# Mutating a nanobody against RecX

The target was the regulatory protein RecX from Weeksellaceae.

Target sequence: MNFSKDNQKKIYTIDEIKDKMAKYCLYQDRCHWEVEKKLRDFDLIPEAKDEILFKLIHYGFLNEERFVHSFVRGKVNQKMWGRNRLRQELKMRQIDQKLIEKAFKEEIDLDKYWNNLLHLTQKKFNLLASERESFKKINKVKAYLAYKGYEFDLMNDAIETVKTKE

Starting nanobody, numbered sequentially along the chain: QVQLVETGGGLVQPGGSLRLSCTASGFTFGDHRSNWVRQAPGKGLEWLSGISSDGNNTYYADSVKGRFTISRDNAKNTLYLQMNSLQPDDTAVYFCARGVEDPSGLGTVYWGQGTQVTVSS

Backbone model:
Amino acid sequence: MNFSKDNQKKIYTIDEIKDKMAKYCLYQDRCHWEVEKKLRDFDLIPEAKDEILFKLIHYGFLNEERFVHSFVRGKVNQKMWGRNRLRQELKMRQIDQKLIEKAFKEEIDLDKYWNNLLHLTQKKFNLLASERESFKKINKVKAYLAYKGYEFDLMNDAIETVKTKE
Amino acid sequence: QVQLVETGGGLVQPGGSLRLSCTASGFTFGDHRSNWVRQAPGKGLEWLSGISSDGNNTYYADSVKGRFTISRDNAKNTLYLQMNSLQPDDTAVYFCARGVEDPSGLGTVYWGQGTQVTVSS
């Protein structure tokens, strides 16, 4: 209804923007890329943007390593994502490859990761019980697991495991 | 009405300990990430610690890691900060802050009124 930006522009002081960005970081951990993207909402000169970023880092609201570890842990535990999807999402956020692989090593419990994959594989097979052609069923399961980000060798192992139990 | 009330501040000697509490009302406490922040005299807000809605993930600023422990009791709608090895530069007003659940924008943060912690010999 009243969503036109052309009729009511609000100008924020630098301090107001610092507060808004601190609140943005309090909702969840953020990376540099996300904060810079959000700062584009506030037509800032580069020096002001740099000052805001420095203060957020200095006062602990913004920490890239904390973000990456939180992101990996959360997506594995809550969304059952595989490493390929995690890597793609973190690269899109301009996270350094070495930091990504460190977070994978430190945050991913391989037994839990395998059990997540088995769970998703079994669930998808059950949802496809009416598919008569075994080859089509397996291809649909593979596409789903690839979408979740699982490695092809692990998904093949999971599919074989589920098939031997039927 | 959303309310956050901090208690447990006071005067303590260097090396001492305090336990801060934050009691929440007017919302479902267990649905939200919670944070502790502080403001020293004449300084800006400093983020100290955060805890996930279920309490299973905790996060700390480097300045307090190893000395402060965040925890929550969702049944009592209460957030805690155990502060050990306190030093004079920990002197500040301490606030609990509820993280905003809306991912589409900047969102809103609710603050308590704060509790004063003074570390002085």

All structures and binding outcomes here were computed, not measured.

## Round 1: V109M

Val109, in the binder's CDR3 loop, rested against target Lys23 and Leu26. Replacing it with methionine was predicted to be harmless but no improvement, so valine stayed. Methionine touched the same two residues, and binder Leu45 gained contact with target Phe61. The extra length apparently added little.

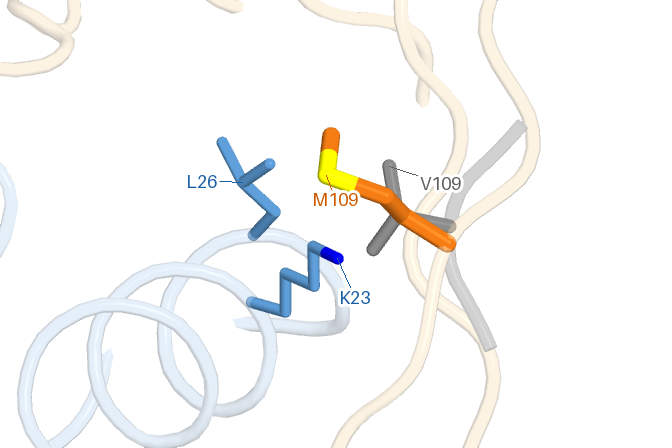
V109M beside Lys23 and Leu26, with the old side chain in gray, the new one in orange and the target's residues in blue. These views use one predicted model apiece and draw its polar contacts as dashes; the text goes by what most predictions agree on, which may be fewer bonds.

## Round 2: N35I

Binder Asn35, in CDR1, packed against target Leu26 and hydrogen-bonded to its backbone. Isoleucine was expected to reduce affinity and was dropped. The variant could not be placed reliably on the target, possibly because a hydrocarbon side chain cannot supply that hydrogen bond.

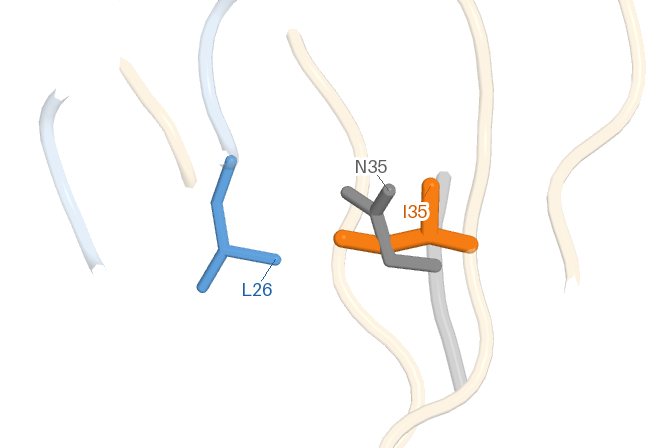
N35I beside target Leu26.

## Round 3: E101Y

Glu101 in CDR3 lay against target Tyr27. The tyrosine variant was inferior by the score, and glutamate remained. No dependable binding geometry emerged, so the contacts could not explain the loss.

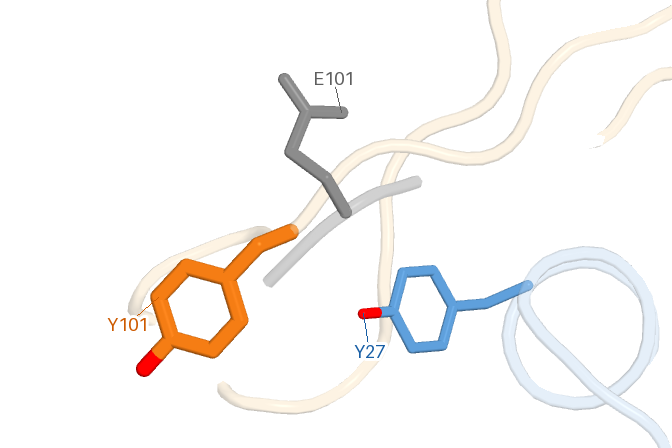
E101Y laid onto the earlier design's pose, near target Tyr27.

## Round 4: G107I

Gly107 in CDR3 had no consistent contact with the target. Isoleucine was predicted to be helpful, giving a new best design so far.

Ile107 packed against target Tyr27, and binder Glu101 gained a hydrogen bond to the same tyrosine. Covering the aromatic ring probably outweighed the contacts lost between binder Leu106 and target Lys38, and between binder Trp111 and target Lys23.

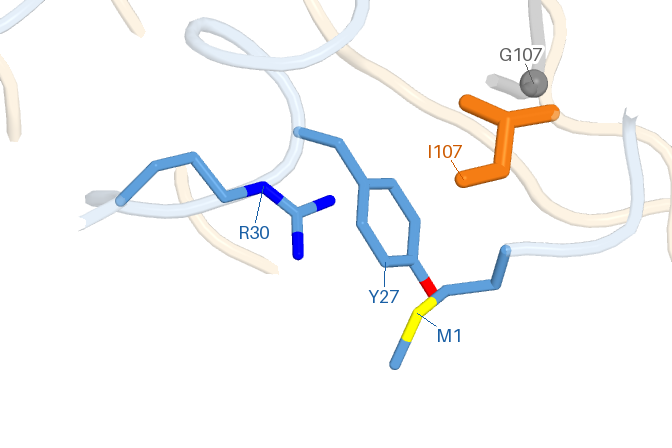
G107I with target Met1, Tyr27 and Arg30.

## Round 5: D54Y

Asp54 in CDR2 only grazed target Gln78. Tyrosine was predicted to be harmful relative to the best design so far and was not kept. The ring found no lasting partner, so the mutation may have traded a weak polar contact for unused bulk.

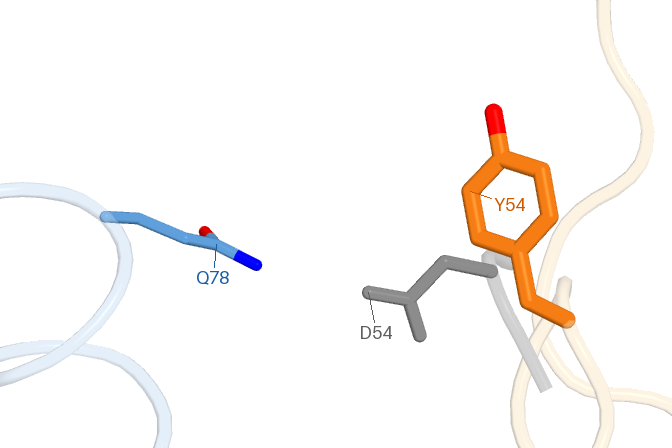
D54Y near target Gln78.

## Round 6: S53G/L106E

At this stage, neither Ser53 in CDR2 nor Leu106 in CDR3 touched the target consistently. Together, the mutations were expected to enhance affinity, and both were carried forward.

Gly53 made no steady contact either, but Glu106 formed a salt bridge with target Lys20. Pairing opposite charges is a plausible explanation, although glycine could also have helped CDR2 bend, and neither mutation was tested alone.

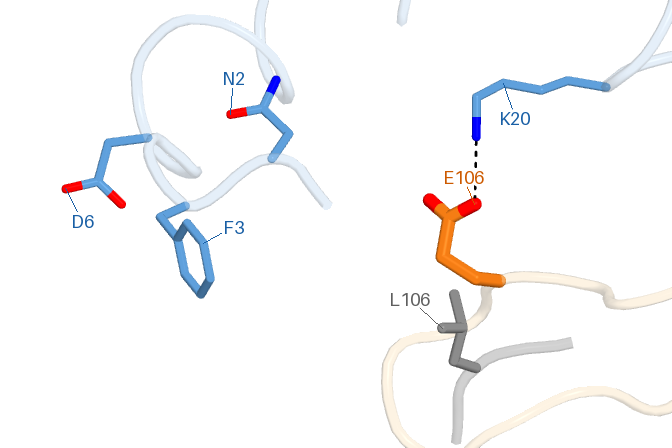
L106E with target Asn2, Phe3, Asp6 and Lys20.

## Round 7: N35Y/G99Y

Binder Asn35 held the backbone of target Leu26, while Gly99 in CDR3 brushed target Tyr27. With tyrosine at both positions, the design was far inferior by the score and was discarded. It had no convincing bound arrangement. Two large rings may have crowded an area where the proteins approached closely.

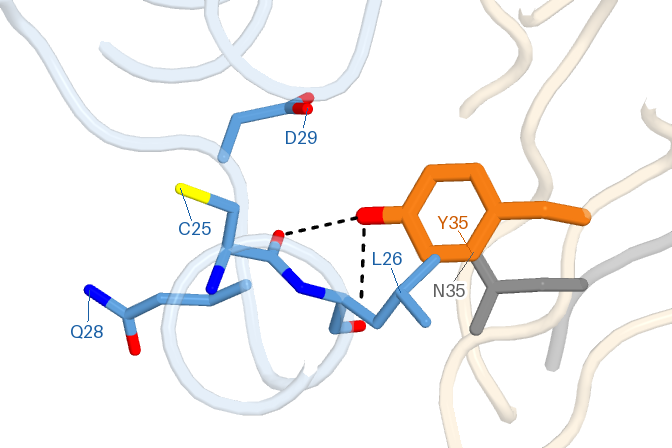
N35Y with target Cys25, Leu26, Gln28 and Asp29.

## Round 8: N35V

This mutation changed only binder Asn35, the hydrogen-bond partner of target Leu26. Valine was predicted to be harmful, so asparagine stayed. Val35 still packed against Leu26 but lacked the backbone bond. As with isoleucine, the result suggested that nonpolar contact could not replace the polar link.

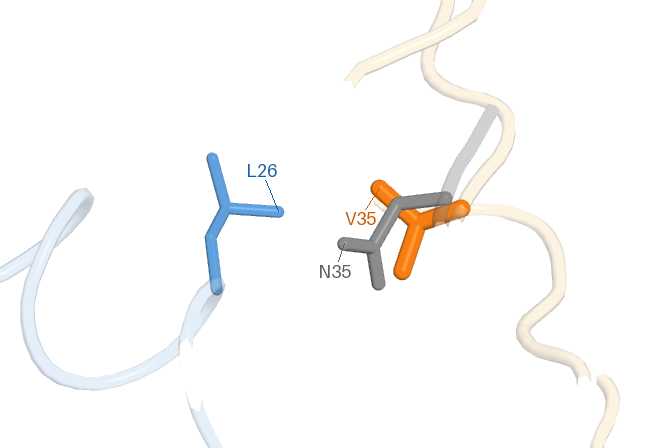
N35V beside target Leu26.

## Round 9: Y59D/G99E

The binder's Tyr59, in CDR2, lay against target Arg66 and Ser70 and hydrogen-bonded to the serine. Binder Gly99 lightly touched target Tyr27. The pair of mutations was expected to reduce affinity sharply and was rejected.

The model gave no reliable complex. Losing the aromatic surface, forcing a charge into the space beside Tyr27, or both could have been responsible.

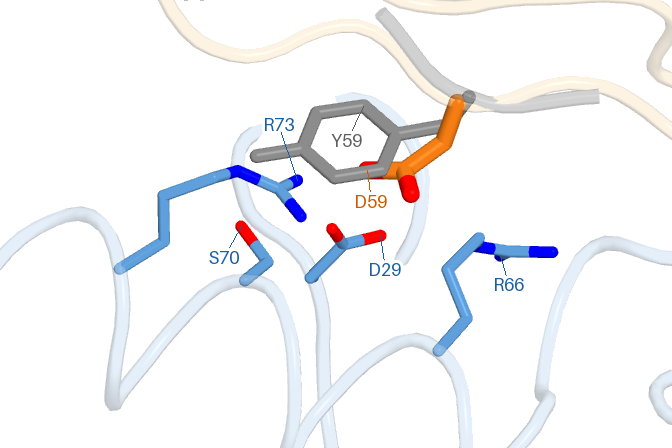
Y59D with target Asp29, Arg66, Ser70 and Arg73.

## Round 10: N35Y/I107Q

Binder Asn35 engaged target Leu26, and binder Ile107 now rested on target Tyr24 and Tyr27. Changing both was predicted to be very harmful, and the best design so far stood.

Tyr35 kept the packing and a backbone hydrogen bond with Leu26, while Gln107 touched Tyr27 and hydrogen-bonded to target Arg30. However, the nanobody shifted. Its Arg33, Val37 and Trp111 gained contacts with target Ser70, Leu26 and Lys23, respectively, while its His32 lost hold of Tyr27. The new contacts may have come at the price of a poorer overall fit.

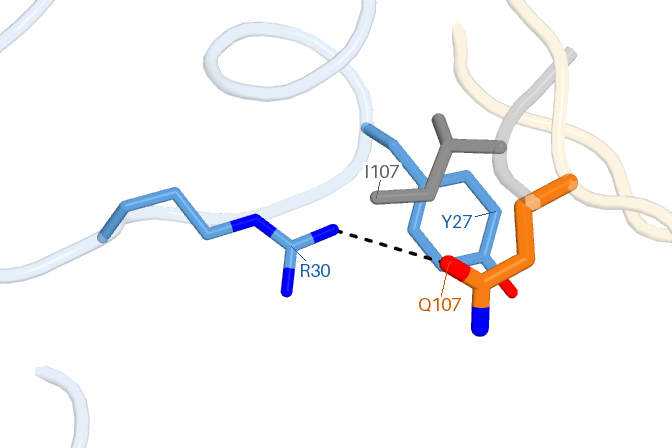
I107Q with target Tyr27 and Arg30, the old binder laid onto the new pose.

## Round 11: H32Y/V100G

His32 in CDR1 packed against target Tyr27 and hydrogen-bonded to its backbone, while Val100 in CDR3 just reached that residue. The double mutant was far inferior by the score and was set aside. Its placement was uncertain. A larger ring at 32 or a floppier CDR3 might have disturbed the fit around Tyr27.

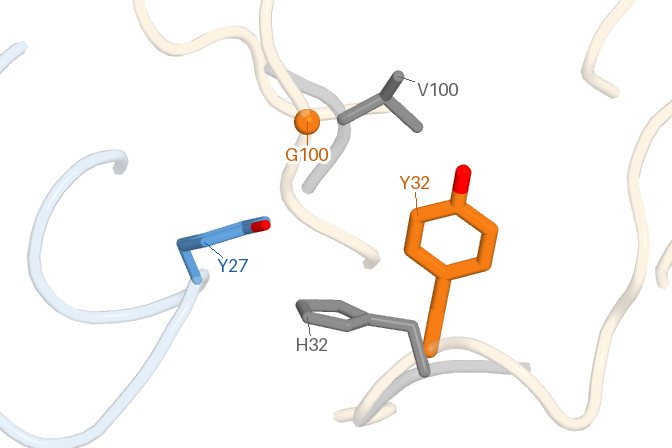
H32Y/V100G around target Tyr27.

## Round 12: G99D

Binder Gly99, with its faint contact to target Tyr27, was now mutated alone. Aspartate was expected to reduce affinity greatly, so glycine remained.

As in both earlier variants at this position, no trustworthy pose appeared, and here no second mutation shared the blame. The simplest inference is that this spot had little room for a side chain, or needed a backbone shape that glycine adopts most easily.

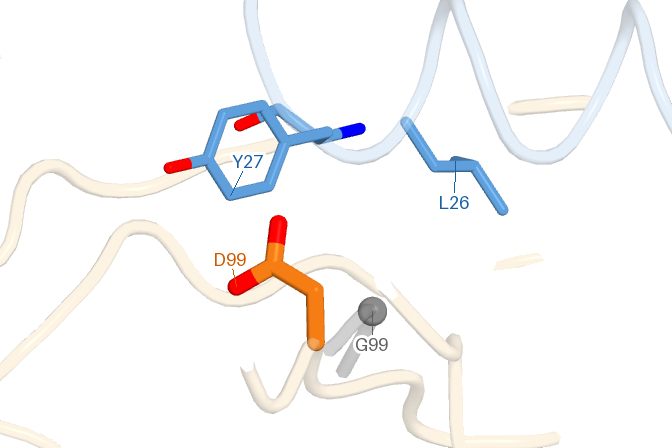
G99D beside target Leu26 and Tyr27.

## Round 13: Y59L/V109E

Binder Tyr59 contacted target Arg66 and Ser70, and binder Val109 sat against target Lys23 and Leu26. The combination was predicted to be harmful and was not adopted.

Leu59 kept Arg66 but lost Ser70, and Glu109 scarcely reached Leu26, forming no salt bridge with Lys23. Elsewhere, the binder's Trp47 and Trp111 gained packing while its Glu101 and Ile107 lost some. Poorer contact at either mutated site could account for the result.

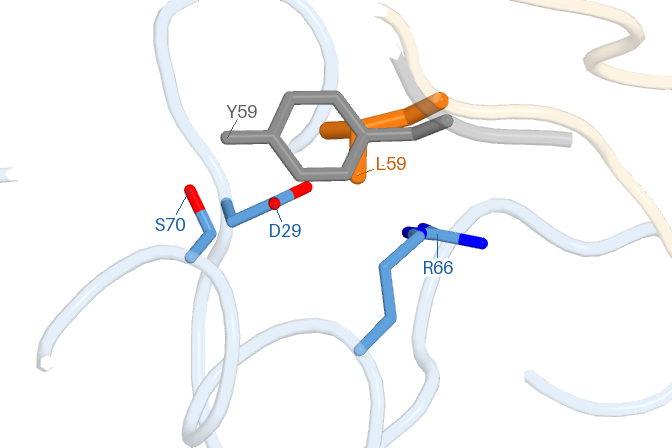
Y59L with target Asp29, Arg66 and Ser70.

## Round 14: R33T

Arg33 in CDR1 formed a salt bridge with target Asp29 but also sat near the like charge of target Arg66. Threonine was inferior by the score, and arginine was retained. Thr33 only skimmed target Leu26 and Tyr27. The salt bridge was apparently worth more than any relief from repulsion.

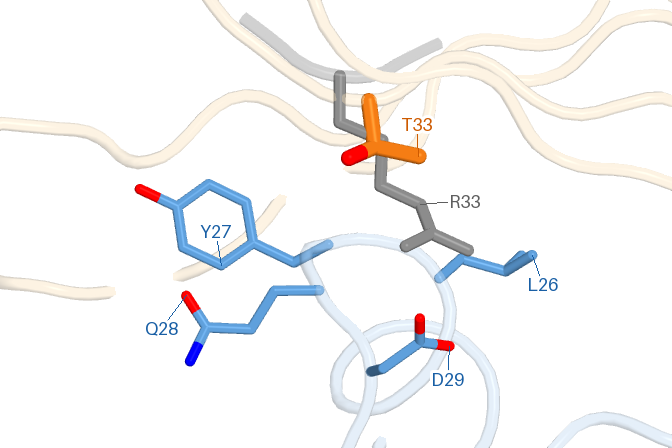
R33T with target Leu26, Tyr27, Gln28 and Asp29.

## Round 15: V109A

Binder Val109 still packed against target Lys23 and Leu26. Shortening it to alanine was expected to enhance affinity, and the mutation joined the best design so far.

Ala109 kept only the Lys23 contact, but the binder's framework Trp111 returned to that lysine. A smaller neighbor may have let the tryptophan settle more comfortably. That contact had also returned in rounds 10 and 13, so it was no guarantee of improvement by itself.

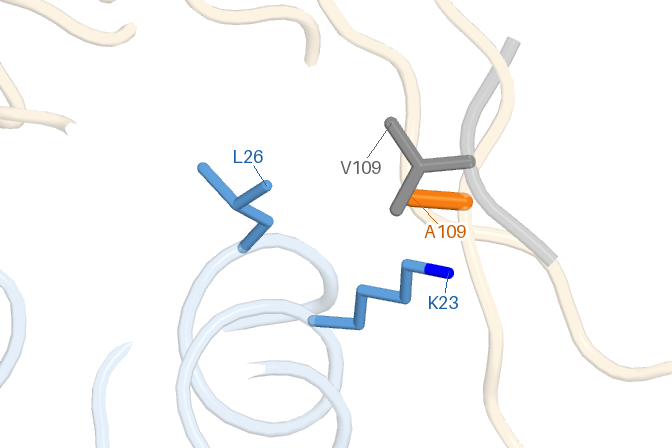
V109A beside target Lys23 and Leu26.

## Round 16: N57G/I107R

Asn57 in CDR2 packed against and hydrogen-bonded to target Arg73, while binder Ile107 covered target Tyr24 and Tyr27. The double mutant was superior by the score, and both mutations were kept.

Gly57 hardly touched Arg73, but the backbone of binder Asn56 took up a hydrogen bond to it. Arg107 packed against Tyr27, as binder Arg33 now did too. Binder Ala109 reached target Leu26, while binder Tyr59 lost its hydrogen bond to target Ser70. Glycine may have let CDR2 adjust, and arginine's long side chain can lie along an aromatic ring, but their contributions could not be separated.

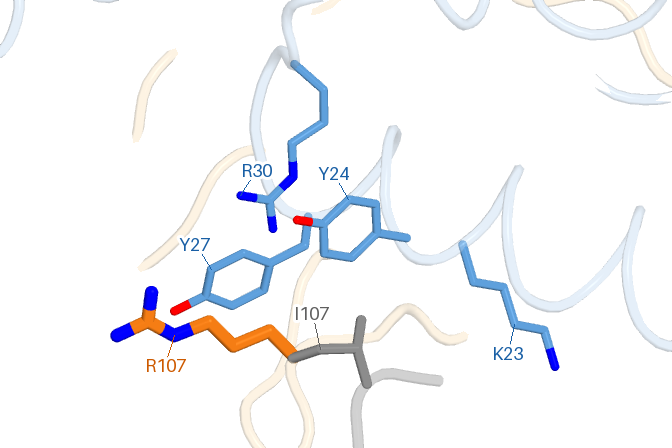
I107R with target Lys23, Tyr24, Tyr27 and Arg30.

## The resulting design

The best design overall carried S53G/N57G/L106E/G107R/V109A. It was far superior to the start by the score, and its interface was predicted with confidence.

Final sequence: QVQLVETGGGLVQPGGSLRLSCTASGFTFGDHRSNWVRQAPGKGLEWLSGISGDGNGTYYADSVKGRFTISRDNAKNTLYLQMNSLQPDDTAVYFCARGVEDPSGERTAYWGQGTQVTVSS

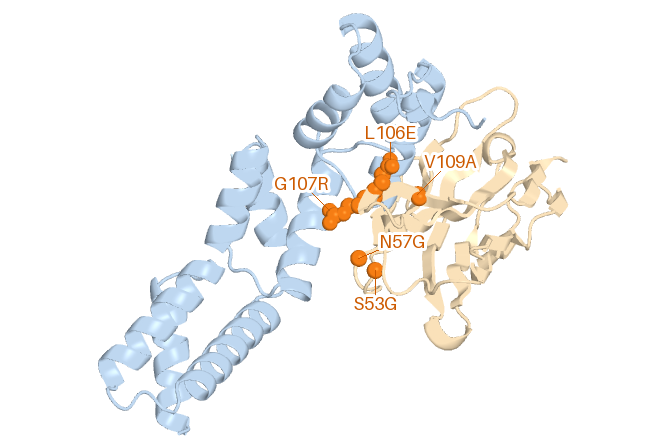
The whole final complex, with the target in pale blue, the binder in pale orange and side chains that differ from the start as orange spheres.

## What RecX wants from a binder

The predictions favored a close fit around target Leu26, Tyr27 and Asp29. On the binder, that meant a compact hydrogen-bonding asparagine at 35, a positive arginine at 33 for the salt bridge, and His32 against Tyr27. Position 107 did well with a side chain able to pack on that ring, either isoleucine or, together with N57G, arginine.

Around this center, the favored design had a small alanine at 109, with binder Trp111 also lying on target Lys23 and Leu26. It kept the binder's aromatic Tyr59 against target Arg66 and Ser70, while binder Asp54 and the Asn56 backbone hydrogen-bonded to target Gln78 and Arg73. Framework Leu45 and Trp47 covered target Phe61, and Trp47 made a backbone bond to the target's Tyr59, though neither was varied. Binder Glu106 was favored alongside Gly53, but its salt bridge was not among the final contacts.

The predictions argued against nonpolar replacements at binder position 35, losing the charge at 33, and tyrosine at 54 or 101. Variants that replaced binder His32 or Tyr59 also fared poorly, though always with a second mutation. Above all, the predictions favored leaving Gly99 alone: it hardly touched the target, yet every variant that gave it a side chain was expected to bind far more weakly.